Successive edits to a minibinder against Trypanosoma LSM12

The target was the PBP1-interacting protein LSM12 from Trypanosoma.

Target sequence: MPVCNNDSQLIGLGVSVTLADDTTVNGTVYTYNSSEGLLVLFQGFSGSNPNVKIIRTPFIKEVTALRDNEEKLPPQLEAKARLPSMQAARDRSLFKHASSQLRNAKDKRNQLLQTDDQKTPIAALDTLIKLERIYPDIHWDKDAGVIRFNQDVVVKGKPDWTSPAVVIAEGAGDISRSLMERVQKTLSKK

Starting binder, a 66-residue minibinder: SRDIRESFRISFEGPPGEVISDEELFLLYSIVSDIFEELGIEPSPDEIFEILLFRLAKFNFKFSKN

This is the structural model for those sequences.
Amino acid sequence: MPVCNNDSQLIGLGVSVTLADDTTVNGTVYTYNSSEGLLVLFQGFSGSNPNVKIIRTPFIKEVTALRDNEEKLPPQLEAKARLPSMQAARDRSLFKHASSQLRNAKDKRNQLLQTDDQKTPIAALDTLIKLERIYPDIHWDKDAGVIRFNQDVVVKGKPDWTSPAVVIAEGAGDISRSLMERVQKTLSKK
Amino acid sequence: SRDIRESFRISFEGPPGEVISDEELFLLYSIVSDIFEELGIEPSPDEIFEILLFRLAKFNFKFSKN
Repeated sequence: MPVCNNDSQLIGLGVSVTLADDTTVNGTVYTYNSSEGLLVLFQGFSGSNPNVKIIRTPFIKEVTALRDNEEKLPPQLEAKARLPSMQAARDRSLFKHASSQLRNAKDKRNQLLQTDDQKTPIAALDTLIKLERIYPDIHWDKDAGVIRFNQDVVVKGKPDWTSPAVVIAEGAGDISRSLMERVQKTLSKK
Repeated sequence: SRDIRESFRISFEGPPGEVISDEELFLLYSIVSDIFEELGIEPSPDEIFEILLFRLAKFNFKFSKN
């Protein structure tokens, strides 16, 4: 069991964290590195799915220990819990493909968000990313406020982006109608 | 791949609009990758970066200027 500094002593500790916006987050410390400015909390499972919160430590106002923390780190996480380190991250980033993949992801995000002052609403981003995985030539049409497939087929928030809807132009041909049906099916999947 | 986007409740807390450096993105990538690996889930690097892109939508990135 490594004991290098205060950071490692927090691993596995139940904490209550007050953020700069006065919200409170409870969880079990998975990892913490004060010099890198990160705190990672495990917040239990929703079914088989872990709940994890990553917090930039300058956003923290206060951390207090929980007396009755019921959320223990899963054994598989506890065995691997480590201090995050820029050196370890740099060693992983020496893989040229990982650096290339990050640049591609940033370029894709900028393309999707139309980086000027006419931005994809953050609420639409989830829908745009989901659709782009299947339909790689789509983009945000800032003038119309929609996700555009072609002249005929778009997706818009209706009434808002929690309810994205496919809209097709009047008089659209069979190809566009078929596309609309496929997109609607995609949007219906979770 | 469905499990990656819809199943994980990974969230990031920090000031909206704050700039995130490439080094911070690689650190976040390694943390997320380690958690997935430890839970027996093997998303592709593209899937991990998609999660980061989505979860970091309220932040800005540094970009190289050409």

Every structure and every judgement of binding here came from computation rather than experiment.

In round 1, editing the binder's arginine 9 to aspartate left the prediction about level with the incumbent, the best design so far, which stayed in place. Both versions of this loop residue made backbone hydrogen bonds to the target's Pro50 and Val52 and rested against Asn51. That reliance on the backbone may explain why reversing the charge mattered little here.

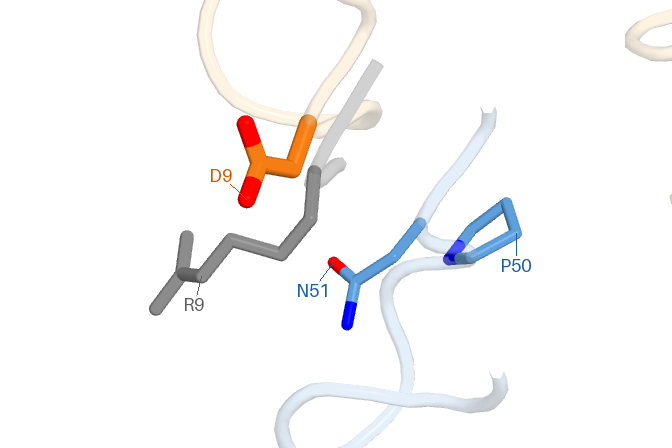
Arginine 9 to aspartate near the target's Pro50 and Asn51, with the old side chain gray, the new one orange and target residues blue. These views use one predicted model apiece and draw its polar contacts as dashes; the text counts only contacts that most of the models share.

Round 2 combined serine 1 to glutamine, glycine 14 to leucine and glutamate 50 to glutamine, and came out behind in the prediction. Position 1 had no steady contact either way, while Leu14 settled against the target's Arg56, which glycine had only grazed. Gln50, in the second helix, gave up a salt bridge to the target's Arg133 and lay against Lys108. The first helix also lost packing on the target's Pro84 and Met86. No single edit could be blamed.

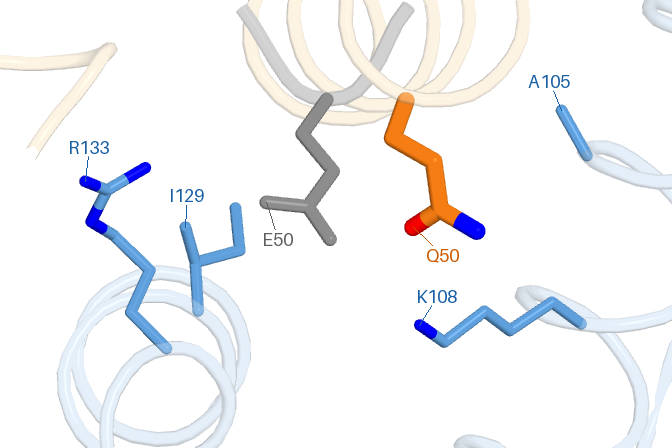
Glutamate 50 to glutamine, with the target's Ala105, Lys108, Ile129 and Arg133.

Round 3 changed glutamate 38 to aspartate and tied, approximately, with the incumbent. The shorter acid in the first helix kept the hydrogen bond to the target's Tyr30 and the packing on Leu77 and Lys80. It added a salt bridge to Arg82, but the edit was not kept.

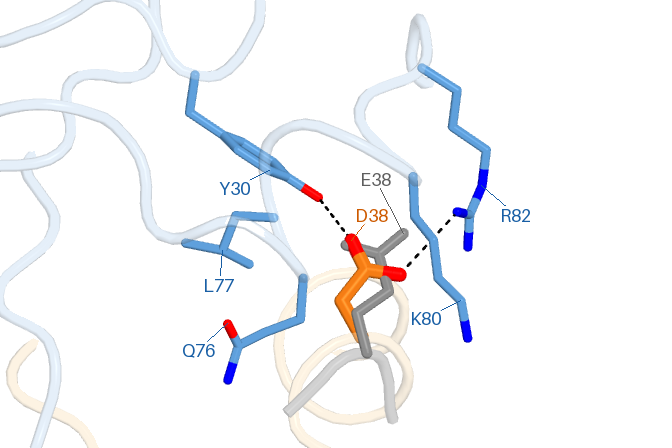
Glutamate 38 to aspartate, with the target's Tyr30, Gln76, Leu77, Lys80 and Arg82.

With glutamate 23 to valine, round 4 fell behind in the prediction. Glu23, in the first helix, had packed on the target's Met86 and formed a salt bridge with Arg90, whereas valine only brushed Arg90 and Phe95. It probably lacked both the reach and the charge for this site.

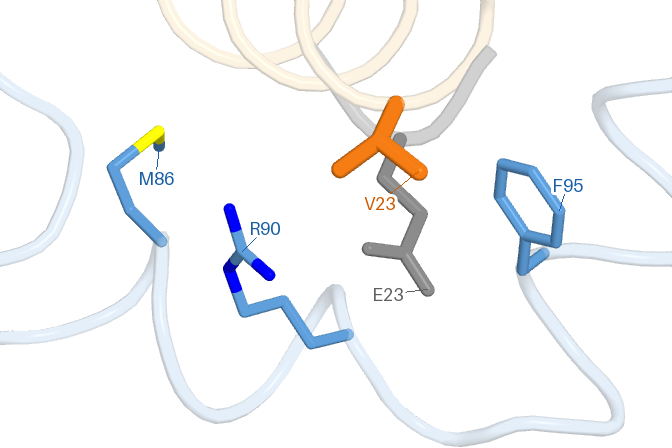
Glutamate 23 to valine, with the target's Met86, Arg90 and Phe95.

Round 5 paired glutamate 18 to arginine with aspartate 34 to serine, and the incumbent again came out ahead. The binder's Glu18 and Asp34 had formed salt bridges with the target's Arg56 and Arg92, respectively. Removing both acids, and introducing a positive charge near Arg56, plausibly weakened the charge match, although the variant could not be placed reliably on the target.

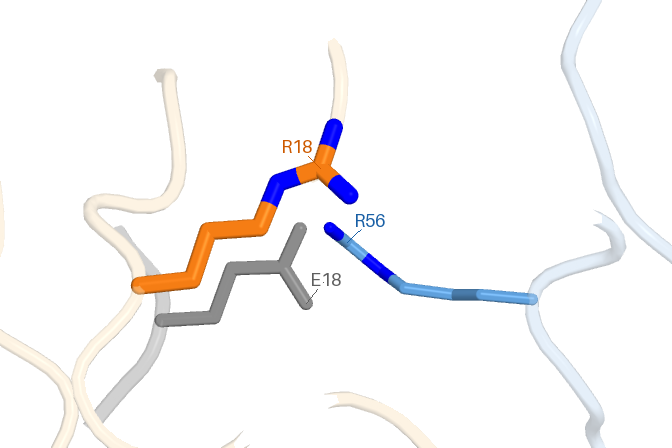
Glutamate 18 to arginine, with the target's Arg56.

Round 6 brought phenylalanine 12 to glutamate, phenylalanine 26 to glutamine and phenylalanine 63 to glutamate, and finished far behind in the prediction. Phe12, in the first strand, had packed on the target's Ile54, and Phe26 on the helical residues Ala98, Ser99 and Leu102; Phe63 had scarcely met Lys106. No dependable pose emerged. Replacing three aromatic rings with polar groups may have damaged the interface, the binder's fold or both.

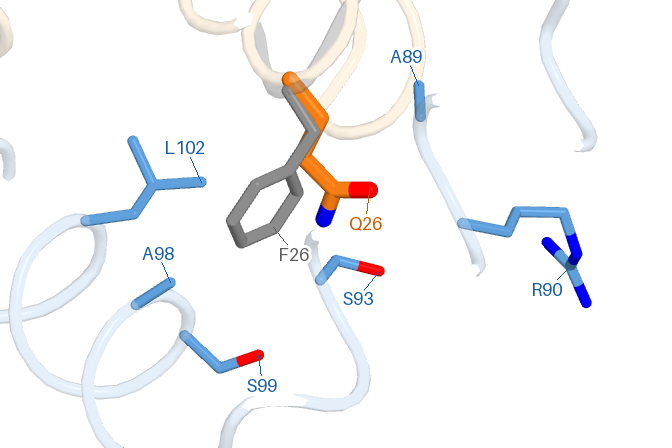
Phenylalanine 26 to glutamine, overlaid on the earlier pose, with the target's Ala89, Arg90, Ser93, Ala98, Ser99 and Leu102.

In round 7, leucine 27 to methionine, isoleucine 35 to tyrosine and phenylalanine 61 to proline also came out far behind. Leu27 had lain against the target's Glu36, Leu38, Pro84 and Met86, Ile35 against Tyr30 and Val52, and Phe61 against Lys106 and Arg109. Tyrosine might have crowded its site, and proline might have broken the binder's third strand, but the pose was too uncertain to tell.

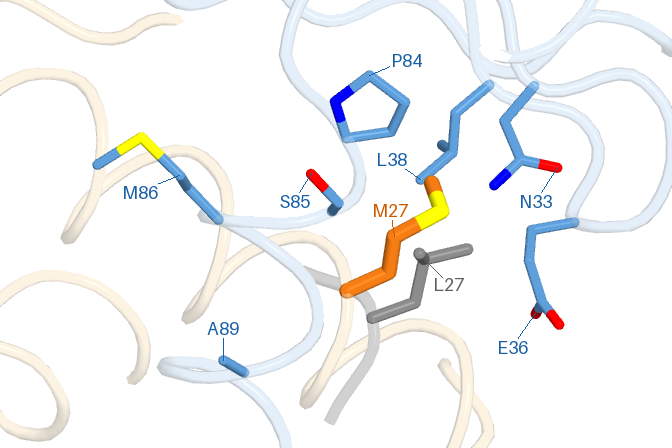
Leucine 27 to methionine, with the target's Asn33, Glu36, Leu38, Pro84, Ser85, Met86 and Ala89.

Round 8 made the edit of glutamate 50 to glutamine alone, with essentially no change in the prediction, and the incumbent remained. The salt bridge to the target's Arg133 gave way to glancing contact with Ala105 and Lys108. That bridge therefore seemed dispensable, and its loss alone was unlikely to explain round 2.

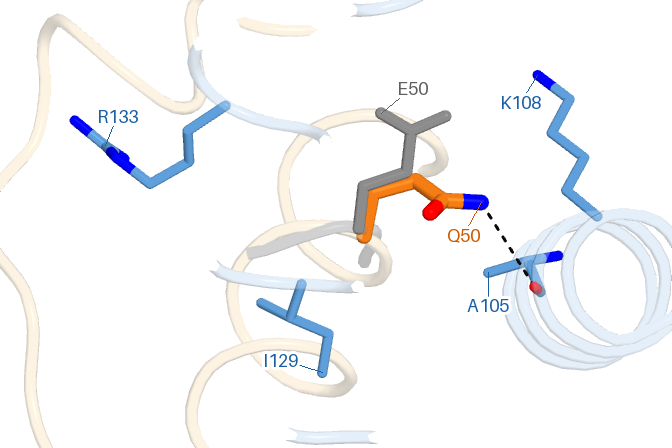
Glutamate 50 to glutamine, with the target's Ala105, Lys108, Ile129 and Arg133.

Round 9 joined serine 7 to arginine with serine 11 to glutamate and came out ahead in the prediction, making this the new incumbent. Arg7 lost a backbone hydrogen bond to the target's Asn49. Glu11 preserved the strand pairing with the target's Val52 and Ile54, and packed along Lys53, to which serine had hydrogen-bonded. An acid beside that lysine was a plausible advantage, though neither edit was tested alone.

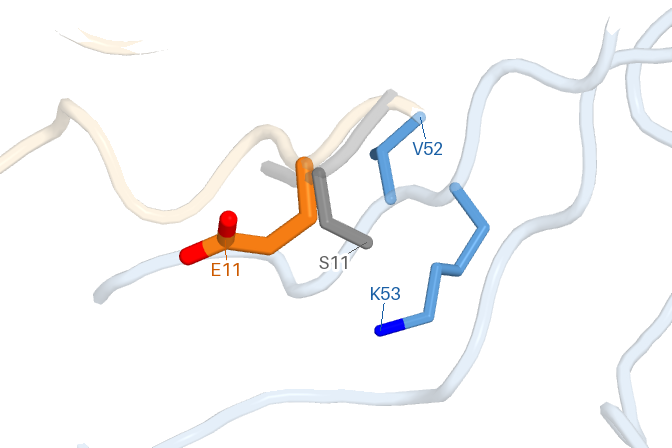
Serine 11 to glutamate, with the target's Val52 and Lys53.

Round 10 comprised leucine 27 to arginine, glutamate 50 to glutamine and phenylalanine 54 to aspartate, and trailed far behind the new incumbent. Arg27 still packed on the target's Glu36 and Leu38 and added a salt bridge to Glu36. In the second helix, however, Gln50 made no steady contact and Asp54 lost phenylalanine's packing on the target's Ile129. The pose shifted, and the binder's Phe26 left the target's Ala98.

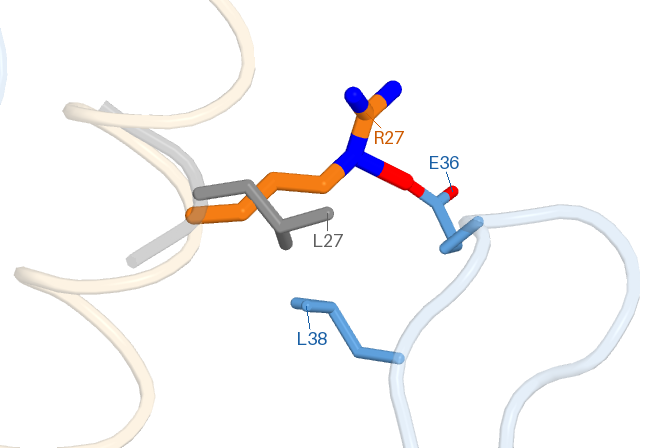
Leucine 27 to arginine, with the target's Glu36 and Leu38.

Leucine 27 to arginine by itself, in round 11, came out behind in the prediction. Arginine again formed the salt bridge with the target's Glu36, but no longer packed on Leu38. In this setting the charge pair apparently did not repay the lost hydrophobic contact.

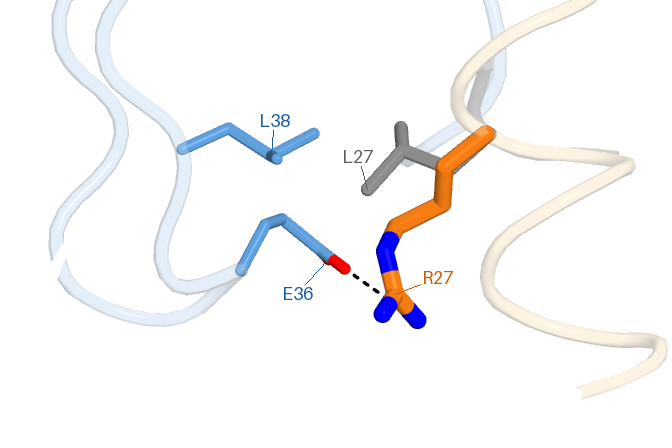
Leucine 27 to arginine, with the target's Glu36 and Leu38.

Round 12 repeated arginine 9 to aspartate, which this time fell behind. Arginine had been resting on the target's Ser46; aspartate instead lay against Asn51 and made a backbone hydrogen bond to Val52. These contacts did not explain the setback, but the difference from round 1 suggested that the edit's effect depended on the surrounding sequence.

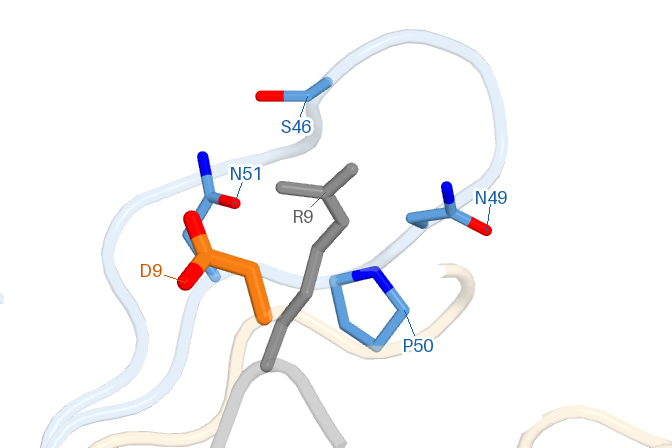
Arginine 9 to aspartate, with the target's Ser46, Asn49, Pro50 and Asn51.

In round 13, glutamate 24 to leucine, leucine 27 to arginine and phenylalanine 54 to aspartate came out ahead in the prediction, and all three were carried forward. Leu24, in the first helix, exchanged a salt bridge with the target's Arg56 for packing on Arg56 and Leu38, while Arg27 paired with Glu36. Leu24 may thus have restored the cover on Leu38 that was missing in round 11, though it was never tested alone. Asp54 lost the contact with the target's Ile129 and sat near the like-charged Asp126, offering no evident benefit.

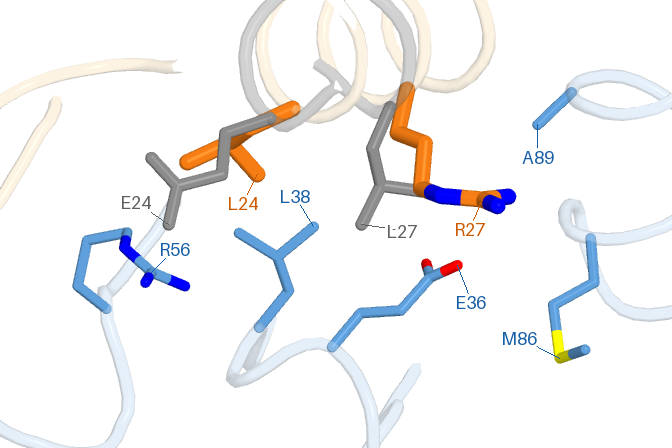
Leucine 27 to arginine and glutamate 24 to leucine, with the target's Glu36, Leu38, Arg56, Met86 and Ala89.

Round 14, tyrosine 29 to phenylalanine with isoleucine 35 to proline, ended behind the incumbent. Either ring at position 29 packed on the target's Leu94. Pro35 retained the target's Tyr30 and Leu77 but lost Val52. Proline also lacks the amide hydrogen that a helix needs, making it the likelier, though unproven, cause.

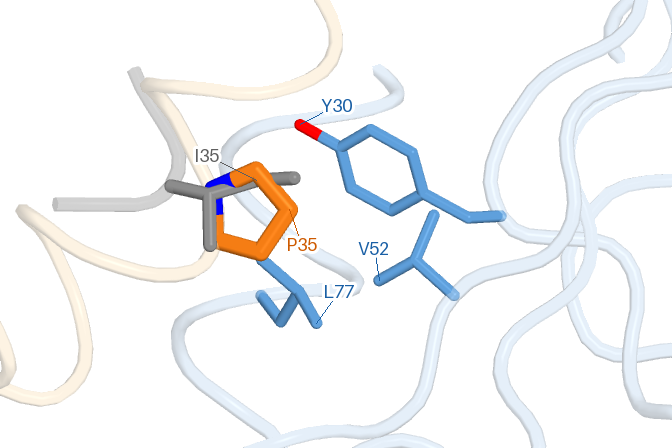
Isoleucine 35 to proline, with the target's Tyr30, Val52 and Leu77.

The prediction hardly moved in round 15 with lysine 58 to tyrosine and lysine 65 to arginine, and neither loop edit was kept. Tyr58 packed on the target's Asp126, which lysine had only skimmed, and Arg65 found no steady partner. Elsewhere, the binder's Asp54 gained a salt bridge to the target's Arg133 while its Asp22 lost one to Lys106, changes that may have offset each other.

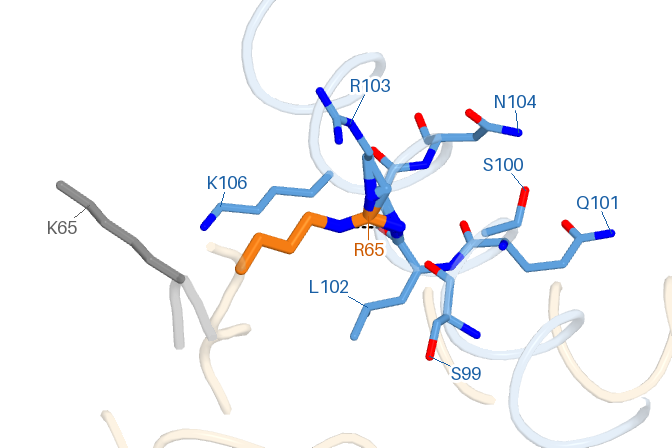
Lysine 65 to arginine, with the target's Ser99, Ser100, Gln101, Leu102, Arg103, Asn104 and Lys106.

Round 16 changed tyrosine 29 to threonine, came out ahead in the prediction and replaced the incumbent. Threonine lost the packing on the target's Leu94 and made no steady contact of its own. Further along the helix, however, the binder's Ile31, Ile35 and Glu38 gained packing on the target's Tyr30, Pro50 and Leu77, respectively. Removing the bulky ring may have let the helix seat more closely.

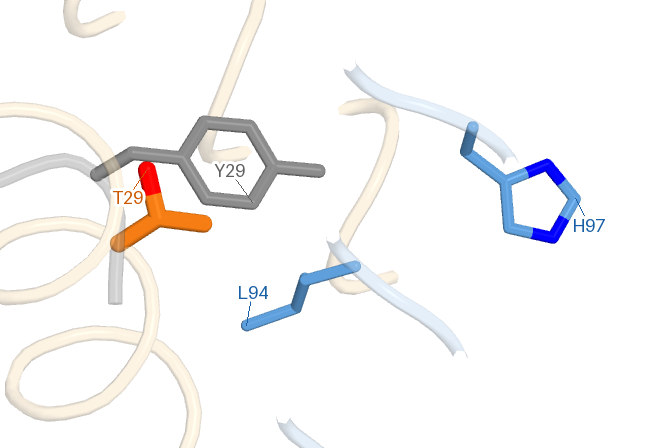
Tyrosine 29 to threonine, with the target's Leu94 and His97.

This design was the best overall, far ahead of the start in the prediction and with a confidently modelled interface. It carried Arg7, Glu11, Leu24, Arg27, Thr29 and Asp54.

Final sequence: SRDIRERFRIEFEGPPGEVISDELLFRLTSIVSDIFEELGIEPSPDEIFEILLDRLAKFNFKFSKN

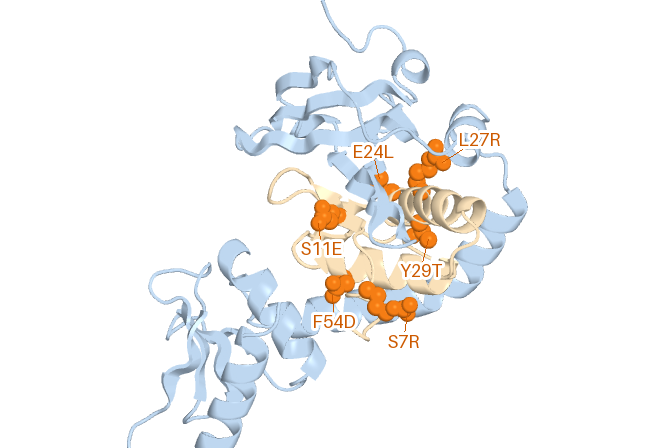
The final complex, with the target pale blue, the binder pale orange and side chains that differ from the start as orange spheres.

The predictions favored a binder whose residues 9 to 13 paired through the backbone with the target's Val52, Ile54 and Arg56, with glutamates at 11 and 13 meeting Lys53. They favored hydrophobic side chains at binder positions 12, 24, 28, 31, 35 and 39, covering the target surface around Tyr30, Leu38, Val40, Pro50, Ile54 and Leu77, and phenylalanines at 26, 49 and 63 against the target's Leu102. Acids at binder positions 18, 34 and 37 complemented the target's Arg56 and Arg90, although several of these positions were never varied individually. Threonine was preferred to tyrosine at 29, and arginine at 27 came out ahead only in the combination that included Leu24. The predictions argued against valine at 23 and aspartate at 9 and, from combined edits only, against putting proline in a helix or strand, replacing the interface phenylalanines with polar residues, or removing the acids at 18 and 34 together.